# Interface edits in an antibody Fv against a DUF3077 domain-containing protein

Target, DUF3077 domain-containing protein: MSNDTFRFEAHQSLLELDAATTKMMMLVVAGEVSGCLWKEAFSRVGSAYTALASVVAGVQIDAMPALDGRSSDDLITPEK

Starting Fv, numbered sequentially along each chain: VH: QITLKESGPTLVKPTQTLTLTCTFSGFSLTDFATFDSWIRQPPGKALEWLASIIVSYIKIYNPSLKSRLTVTKDTSKNQVVLTMTNMDPVDTATYYCARITADEEEYWGQGTLVTVSS VL: DIQMTQSPSSLSTSVGDRVTITCRASQDIDDELAWYQQKPGKAPKLLIYDADDLYSGVASRFSGSGSGTDFTFTISSLQPEDVATYFCQQSKKLPPTFGQGTKLEIK

Folding the sequences together gives this model.
């Protein structure tokens, strides 16, 4: 993985995490920590964090993963 | 796969500070997006929500108890800690920790009975 | 705070009977209501969320309905393992609040 590819993917992942977290925080301030809007925002934060973790893990290893910005499917699970 | 276990003292004297720890087992990279809560149940009475910590740092408290409660999380230890000051016999209850994940899975610990008496 | 009132407070019926428990919220909570089962000495177990959605792994004899302020929980055919206390819980507004519970027994 090139340094330019890592920087792009990390930047995109951090932008998504910031956006997702901001939306979630607005709901918390409004006292809305349940319901459809909450579930969507909370899930988006989870996916954003998973995407960032994938990018960090990918730097140390291999072929570039497909980048989806919103997907959690690329999460690398630690082995025992 | 996720299990939760409450630990701490089972007997506390009035005015003392209670510290309870919830330890999570079943590690996952998605553990960041978690909604972790403390709930208590006095014997024979309704459950009462105490506090939650969301995504490891956003803290919300029951307004009726907020001045007595602190919730923290140590992600490196997979632990969430509740501190409750100035304990009184009316605070005798079974204390539970619970987690809701971003995938909307809900997990509860088995609870720990805390008795507050002289 | 939103008060949750359950009816009845206790209920004794026979295996195979249909069981109905109601829950009333003091304010409109849309469909943001959950039903929990709790056996003595155990943690609550989520059965129904969003008023009528069955939680993963929960038997299909359990169901819920309602919206707004009036909600109903139903066990279509009571089984021996269903002896427990049942609680509703609203999550529309902080603090989330719970009903006082309905103790279900078998005759």
């Amino acid at each position: 993985m090139s340094n330019d590819t890592f920087r792009f993917e990390a930047h995109q992942s951090l932008l998504e995490l910031d956006a997702a977290t901001t939306k979630m925080m607005m709901l918390v301030v409004a006292g809305e920590v349940s319901g459809c809007l909450w579930k969507e925002a909370f899930s988006r934060v989870g996916s954003a964090y998973t995407a960032l973790a994938s990018v960090v893990a990918g730097v140390q290893i291999d072929a570039m993963p497909a980048l989806d910005g919103r997907s959690s499917d690329d999460l690398i699970t630690p082995e025992k | 796969q996720i299990t939760l276990k409450e630990s701490g003292p089972t007997l506390v004297k009035p005015t003392q500070t209670l510290t309870l720890t919830c330890t999570f087992s079943g590690f996952s990279l998605t553990d960041f997006a978690t909604f972790d809560s403390w709930i208590r149940q006095p014997p024979g009475k309704a459950l009462e929500w105490l506090a939650s910590i969301i995504v490891s740092y956003i803290k919300i408290y029951n307004p009726s108890l907020k001045s007595r409660l602190t919730v923290t999380k140590d992600t490196s230890k997979n632990q969430v800690v509740l501190t409750m000051t100035n304990m009184d016999p009316v605070d005798t209850a079974t204390y539970y920790c619970a987690r809701i994940t971003a995938d909307e899975e809900e997990y509860w610990g088995q609870g720990t009975l805390v008795t507050v008496s002289s | 705070d939103i008060q949750m009132t359950q009816s009845p407070s206790s209920l004794s019926t026979s295996v195979g009977d249909r069981v109905t428990i109601t829950c009333r919220a003091s304010q409109d909570i849309d469909d943001e209501l959950a039903w929990y089962q709790q056996k003595p000495g155990k943690a609550p177990k989520l059965l129904i969320y969003d008023a009528d959605d069955l939680y993963s792994g929960v038997a299909s004899r359990f169901s819920g309905s309602g919206s707004g302020t009036d909600f109903t929980f139903t066990i279509s055919s009571l089984q021996p393992e269903d002896v427990a206390t049942y609680f509703c819980q609203q999550s529309k507004k902080l603090p989330p609040t719970f009903g006082q519970g309905t103790k279900l027994e078998i005759k």

All structures and effects reported here are computed predictions, not measurements.

## Variant 1

Combining heavy-chain threonine 34 to valine and phenylalanine 35 to methionine with light-chain glutamate 32 to glutamine is predicted to be strongly unfavorable for binding. In the starting Fv, which remains the parent sequence, heavy-chain Phe35 rests against target Val33, Trp38 and Phe42, and light-chain Glu32 hydrogen-bonds to target Ser34. Lost aromatic packing may contribute, but the variant cannot be placed reliably.

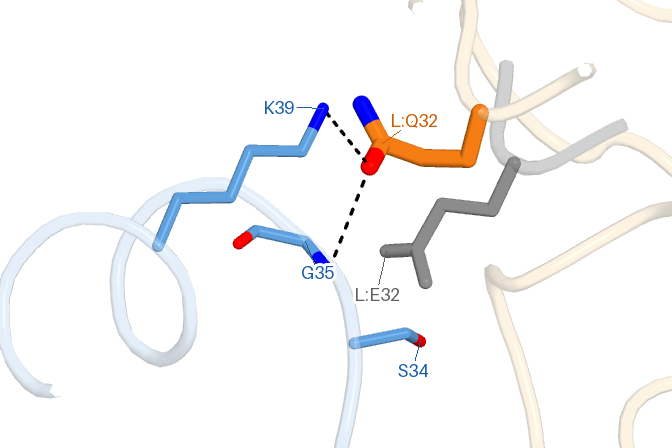
Light-chain glutamate 32 (gray) to glutamine (orange), with target Ser34, Gly35 and Lys39 (blue). Throughout, dashed lines are the polar contacts of just the one model drawn; the text follows the consensus of the predictions, so the two can differ.

## Variant 2

Next to the parent sequence, the variant with heavy-chain threonine 30 to leucine, phenylalanine 32 to tyrosine and phenylalanine 35 to arginine is predicted to bind far worse. Its pose is uncertain, though Arg35 would plausibly bury a charge in the hydrophobic patch that Phe35 covers.

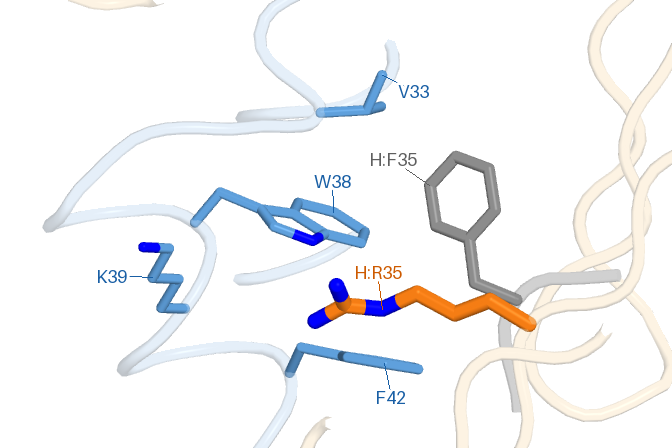
Heavy-chain phenylalanine 35 to arginine, overlaid on the parent pose near target Trp38 and Phe42.

## Variant 3

With heavy-chain phenylalanine 27 to tyrosine, plus light-chain aspartate 50 to phenylalanine and serine 91 to glutamate, the modelled grip is much looser. Light-chain Asp50 originally forms a salt bridge with target Lys39, and light-chain Ser91 hydrogen-bonds to target Ser34. The new contacts are unresolved, but phenylalanine cannot preserve that bridge.

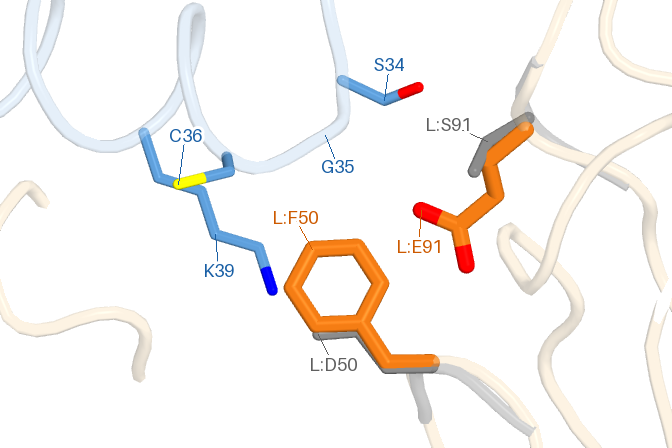
Light-chain aspartate 50 to phenylalanine and serine 91 to glutamate, overlaid on the parent pose near target Ser34 and Lys39.

## Variant 4

When heavy-chain isoleucine 58 to leucine, alanine 102 to lysine and glutamate 104 to arginine are introduced, predicted affinity falls sharply. No dependable pose emerges. Heavy-chain Glu104 pairs with target Lys39 in the parent sequence, so charge reversal may turn attraction into repulsion.

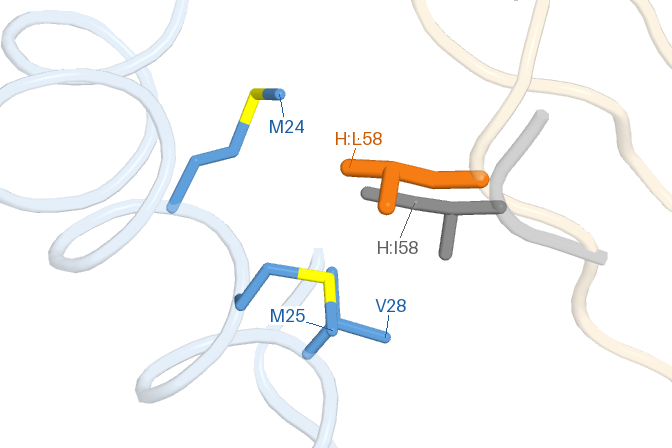
Heavy-chain isoleucine 58 to leucine, with target Met24, Met25 and Val28.

## Variant 5

Changing heavy-chain leucine 29 to phenylalanine and phenylalanine 35 to tyrosine, with light-chain aspartate 50 to threonine, yields a weaker predicted binder. The original residues meet the target at Pro78, the Trp38 patch and Lys39, respectively. Without a trustworthy pose, the cause stays open.

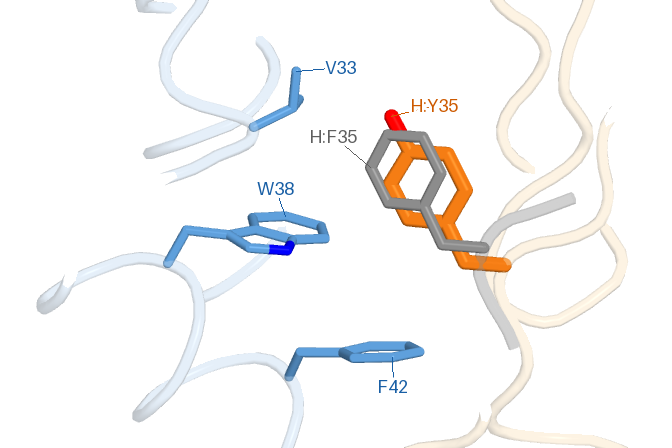
Heavy-chain phenylalanine 35 to tyrosine, with target Val33, Trp38 and Phe42.

## Variant 6

Heavy-chain isoleucine 60 to valine, isoleucine 100 to leucine and alanine 102 to glycine produce looser predicted binding than the parent sequence. These positions only graze the target, before and after. Elsewhere contacts are gained, including a hydrogen bond from heavy-chain Tyr57 to target Thr21, so the contacts leave the decline unexplained.

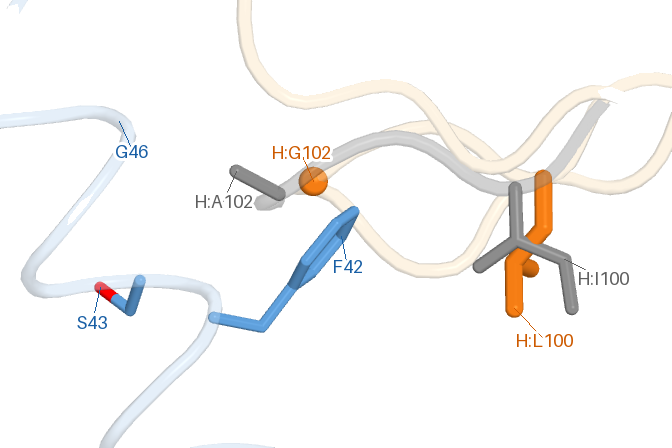
Heavy-chain alanine 102 to glycine and isoleucine 100 to leucine, with target Phe42 and Ser43.

## Variant 7

Heavy-chain alanine 33 to tryptophan, with light-chain lysine 92 to glutamine and leucine 94 to serine, is computed to be highly unfavorable for binding. Placement is unreliable, but tryptophan may crowd the target helix near Phe42 and Gly46, while serine lacks the nonpolar bulk that leucine lays against target Gly31 and Val33.

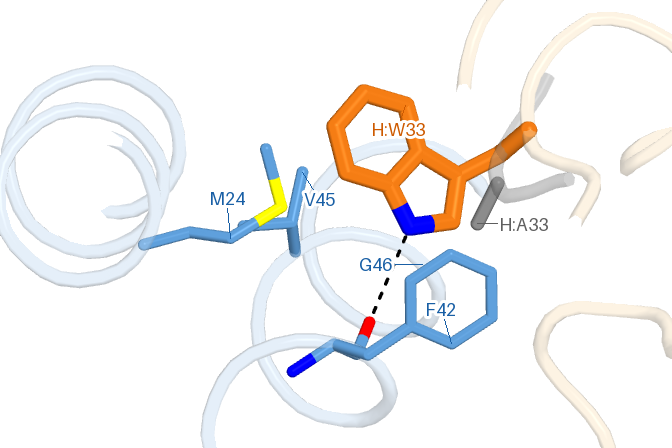
Heavy-chain alanine 33 to tryptophan, with target Phe42, Val45 and Gly46.

## Variant 8

Relative to the parent sequence, the variant carrying heavy-chain tyrosine 57 to histidine and isoleucine 58 to valine, plus light-chain lysine 92 to serine, is expected to bind much worse. Of these, only heavy-chain Ile58 makes substantial contact, with target Met25 and Val28. Valine may fall short of them, although the new geometry is uncertain.

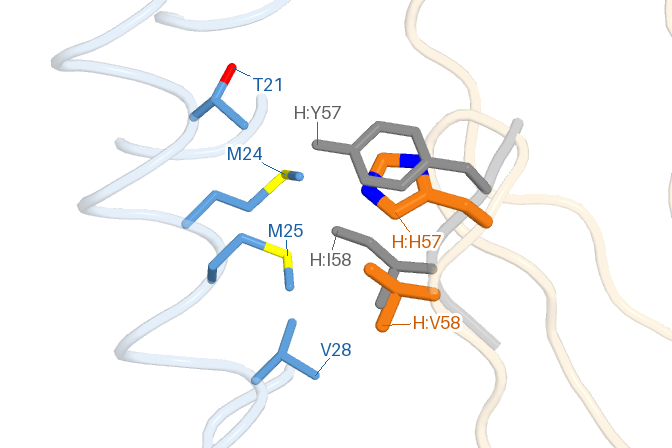
Heavy-chain isoleucine 58 to valine and tyrosine 57 to histidine, with target Thr21, Met25 and Val28.

## Variant 9

After heavy-chain valine 55 to alanine and threonine 101 to glutamine, with light-chain tyrosine 49 to methionine, the predicted grip is far looser. Heavy-chain Val55 nestles against target Met24 and Phe42, where alanine could leave a gap. No reliable complex is available to confirm this.

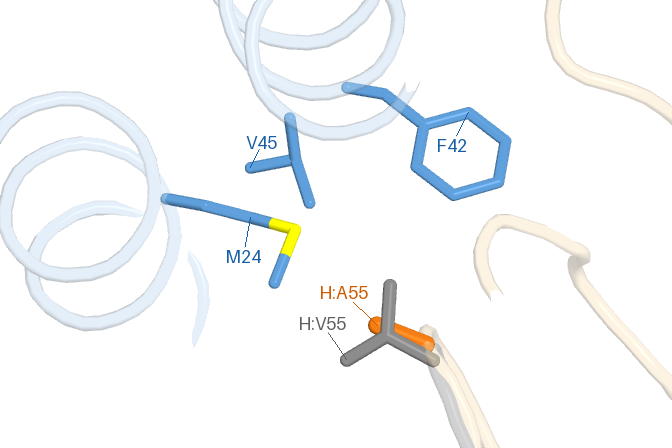
Heavy-chain valine 55 to alanine, overlaid on the parent pose near target Met24 and Phe42.

## Variant 10

When heavy-chain phenylalanine 35 to isoleucine accompanies light-chain glutamate 32 to serine, computed affinity falls. The binding mode is unclear, but isoleucine may cover target Trp38 and Phe42 less well than a ring, and serine may not reach target Ser34. The starting Fv remains the parent sequence.

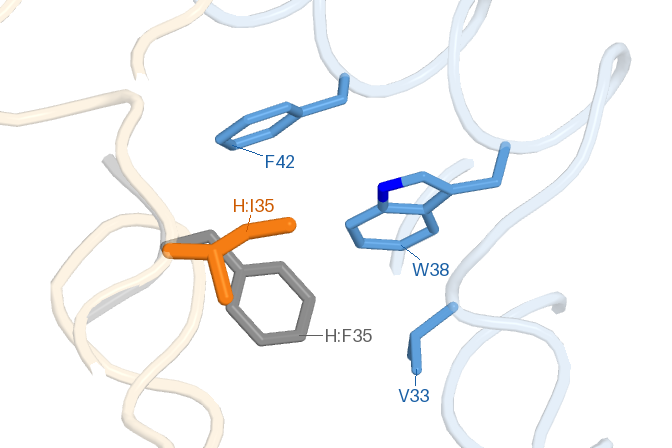
Heavy-chain phenylalanine 35 to isoleucine, overlaid on the parent pose near target Trp38 and Phe42.

## Variant 11

Changing heavy-chain alanine 33 to threonine and alanine 102 to tyrosine, with light-chain proline 96 to phenylalanine, gives a stronger predicted binder. Where the alanines hardly reach, heavy-chain Thr33 meets target Phe42, Val45 and Gly46, while heavy-chain Tyr102 covers target Phe42, Ser43 and Gly46 and hydrogen-bonds to Thr50. Light-chain Phe96 gains contact with target Val33.

Together these gains appear to outweigh losing the heavy-chain Glu104 bridge to target Lys39 and the light-chain Leu94 contact with target Gly31. All three edits carry forward.

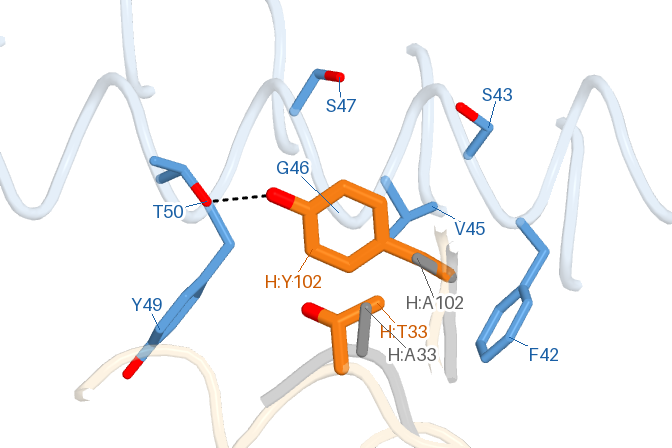
Heavy-chain alanine 102 to tyrosine and alanine 33 to threonine, with target Phe42, Gly46 and Thr50.

## Variant 12

Heavy-chain isoleucine 58 to phenylalanine and glutamate 104 to aspartate, with light-chain tyrosine 49 to aspartate, produce tighter modelled binding. Heavy-chain Phe58 adds target Met24 to the existing Met25 and Val28 contacts. Heavy-chain Asp104 and the light-chain framework residue Asp49 turn glancing contacts with target Lys39 into salt bridges. Packing and charge pairing may both help, and this variant becomes the parent sequence.

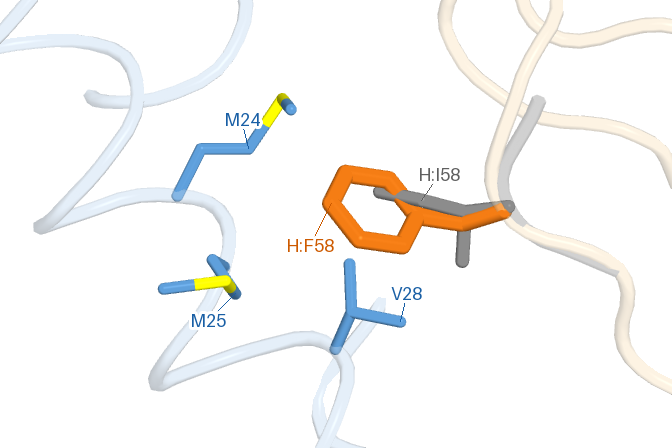
Heavy-chain isoleucine 58 to phenylalanine, with the old binder overlaid on the new pose near target Met24, Met25 and Val28.

## Variant 13

With heavy-chain phenylalanine 58 to methionine and light-chain glutamate 32 to histidine, the predicted grip is tighter. Methionine retains target Met24, Met25 and Val28, histidine keeps the hydrogen bond to target Ser34, and contacts with target Val33 and Gly35 diminish. These contacts do not explain the gain, though flexible methionine might fit more comfortably. Both edits are kept.

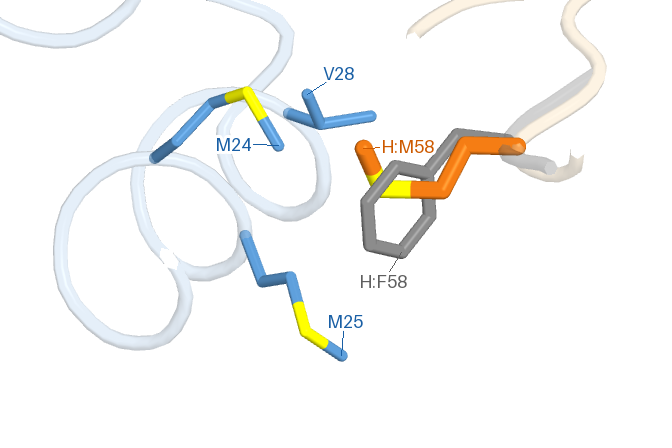
Heavy-chain phenylalanine 58 to methionine, with target Met24, Met25 and Val28.

## Variant 14

On introducing heavy-chain tyrosine 102 to isoleucine and light-chain serine 91 to aspartate, predicted affinity drops steeply. Isoleucine loses contact with target Phe42 and the hydrogen bond to target Thr50, while aspartate preserves bonding to target Ser34. Losing the tyrosine is a plausible cause, but burying a new charge could also be costly.

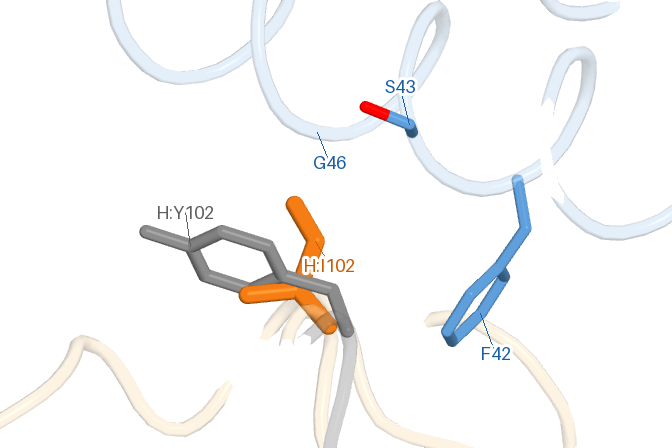
Heavy-chain tyrosine 102 to isoleucine, with the old binder overlaid on the new pose near target Phe42, Ser43 and Gly46.

## Variant 15

Changing heavy-chain threonine 33 to leucine and aspartate 104 to threonine leaves a weaker predicted binder. Heavy-chain Leu33 touches target Tyr49 instead of Phe42, Val45 and Gly46. Heavy-chain Thr104 still meets target Lys39, but without a salt bridge. Either loss could matter.

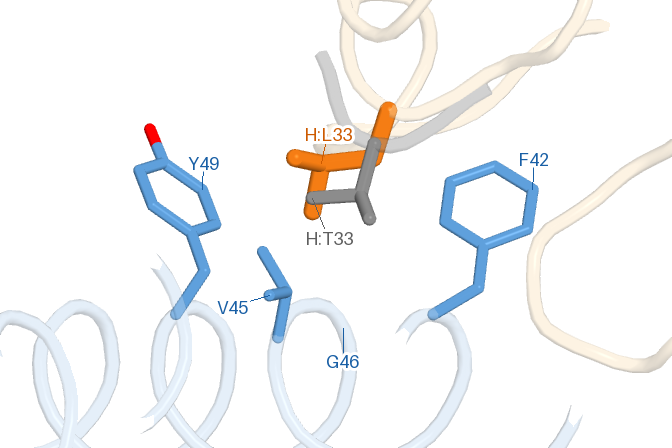
Heavy-chain threonine 33 to leucine, with target Phe42, Val45 and Tyr49.

## Variant 16

Heavy-chain phenylalanine 32 to tyrosine, phenylalanine 35 to threonine and methionine 58 to glutamate produce much looser computed binding. The new tyrosine maintains contact with target Tyr49, but threonine largely vacates target Val33, Trp38 and Phe42. Glutamate loses target Met24 and sets a charge against nonpolar side chains. Poorer hydrophobic coverage probably contributes.

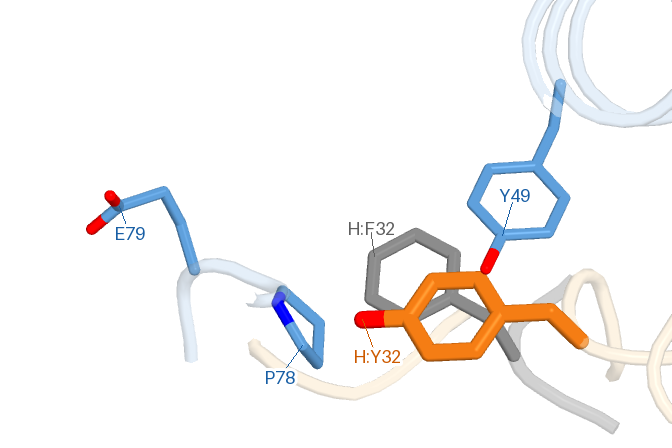
Heavy-chain phenylalanine 32 to tyrosine, with target Tyr49, Pro78 and Glu79.

## Variant 17

Heavy-chain tyrosine 57 to leucine with isoleucine 100 to tyrosine is predicted to be very unfavorable for binding. Leucine gives up faint contacts with target Thr21 and Met25. Heavy-chain Tyr100 engages target Phe42 more fully, yet heavy-chain Asp104 loses packing against target Lys39, suggesting that added bulk may disturb CDR-H3.

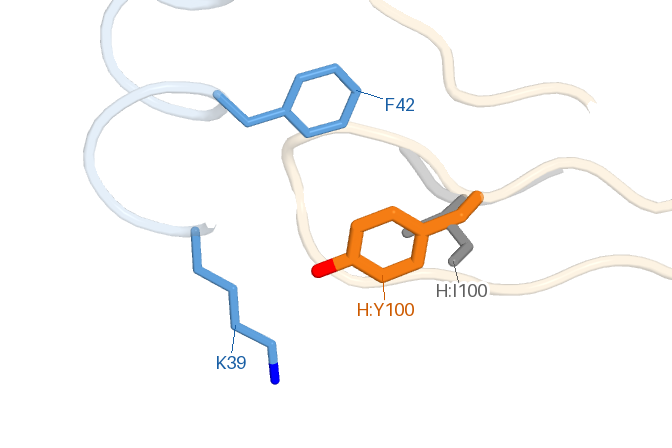
Heavy-chain isoleucine 100 to tyrosine, with target Lys39 and Phe42.

## Variant 18

Compared with the parent sequence, the variant with heavy-chain threonine 33 to tyrosine and methionine 58 to leucine is modelled to bind worse. Tyrosine trades target Phe42 for Tyr49, apparently displacing heavy-chain Phe32. Leucine keeps target Val28 but loses Met24 and Met25, so both edits may impair packing.

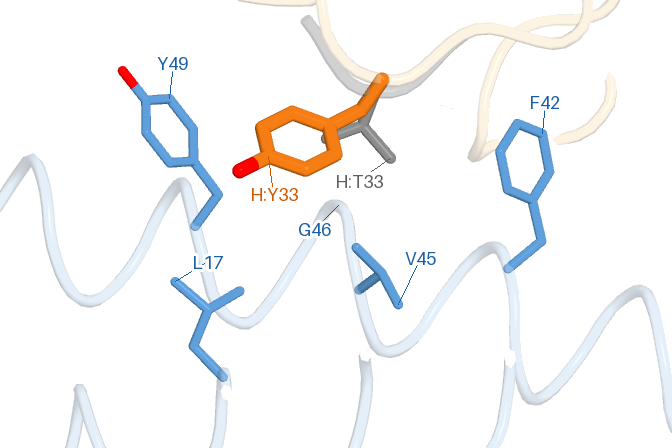
Heavy-chain threonine 33 to tyrosine, with target Phe42, Val45 and Tyr49.

## Final design and target preferences

Variant 13, which also carries edits from variants 11 and 12, is the best design and is predicted to bind far better than the starting Fv, through a confidently modelled interface.

Final sequence: VH: QITLKESGPTLVKPTQTLTLTCTFSGFSLTDFTTFDSWIRQPPGKALEWLASIIVSYMKIYNPSLKSRLTVTKDTSKNQVVLTMTNMDPVDTATYYCARITYDDEEYWGQGTLVTVSS VL: DIQMTQSPSSLSTSVGDRVTITCRASQDIDDHLAWYQQKPGKAPKLLIDDADDLYSGVASRFSGSGSGTDFTFTISSLQPEDVATYFCQQSKKLPFTFGQGTKLEIK

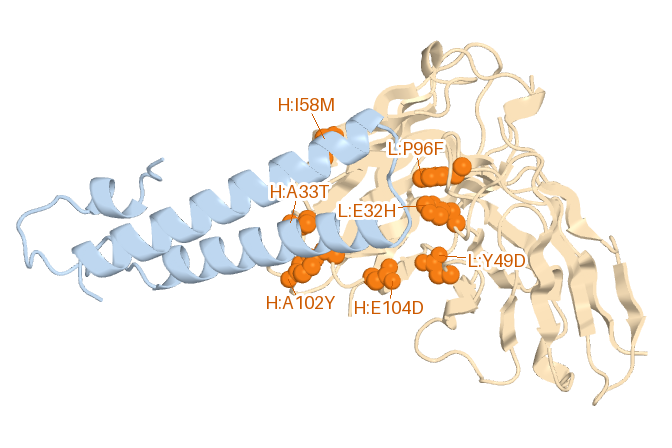
The final complex, with the target pale blue, the binder pale orange and changed side chains as orange spheres.

The predictions favor close hydrophobic coverage of the target helices, although grouped edits leave individual contributions inferred. Heavy-chain Phe35 and light-chain Phe96 cover the target's Val33, Trp38 and Phe42 patch. Heavy-chain Ile54, Val55 and Met58 extend this coverage to target Met24, Met25 and Val28, and heavy-chain Phe32 meets target Tyr49. Around target Gly46, the preferred heavy-chain pairing is compact Thr33 with aromatic Tyr102, which also hydrogen-bonds to target Thr50.

On the polar side, the predictions favor surrounding target Lys39 with aspartates at heavy-chain 104 and light-chain 49 and 50, and offering target Ser34 hydrogen bonds from light-chain His32 and Ser91. They disfavor combinations that remove those acids, replace heavy-chain Phe35, place charge on the hydrophobic patches, or put bulky side chains at heavy-chain 33 or 100.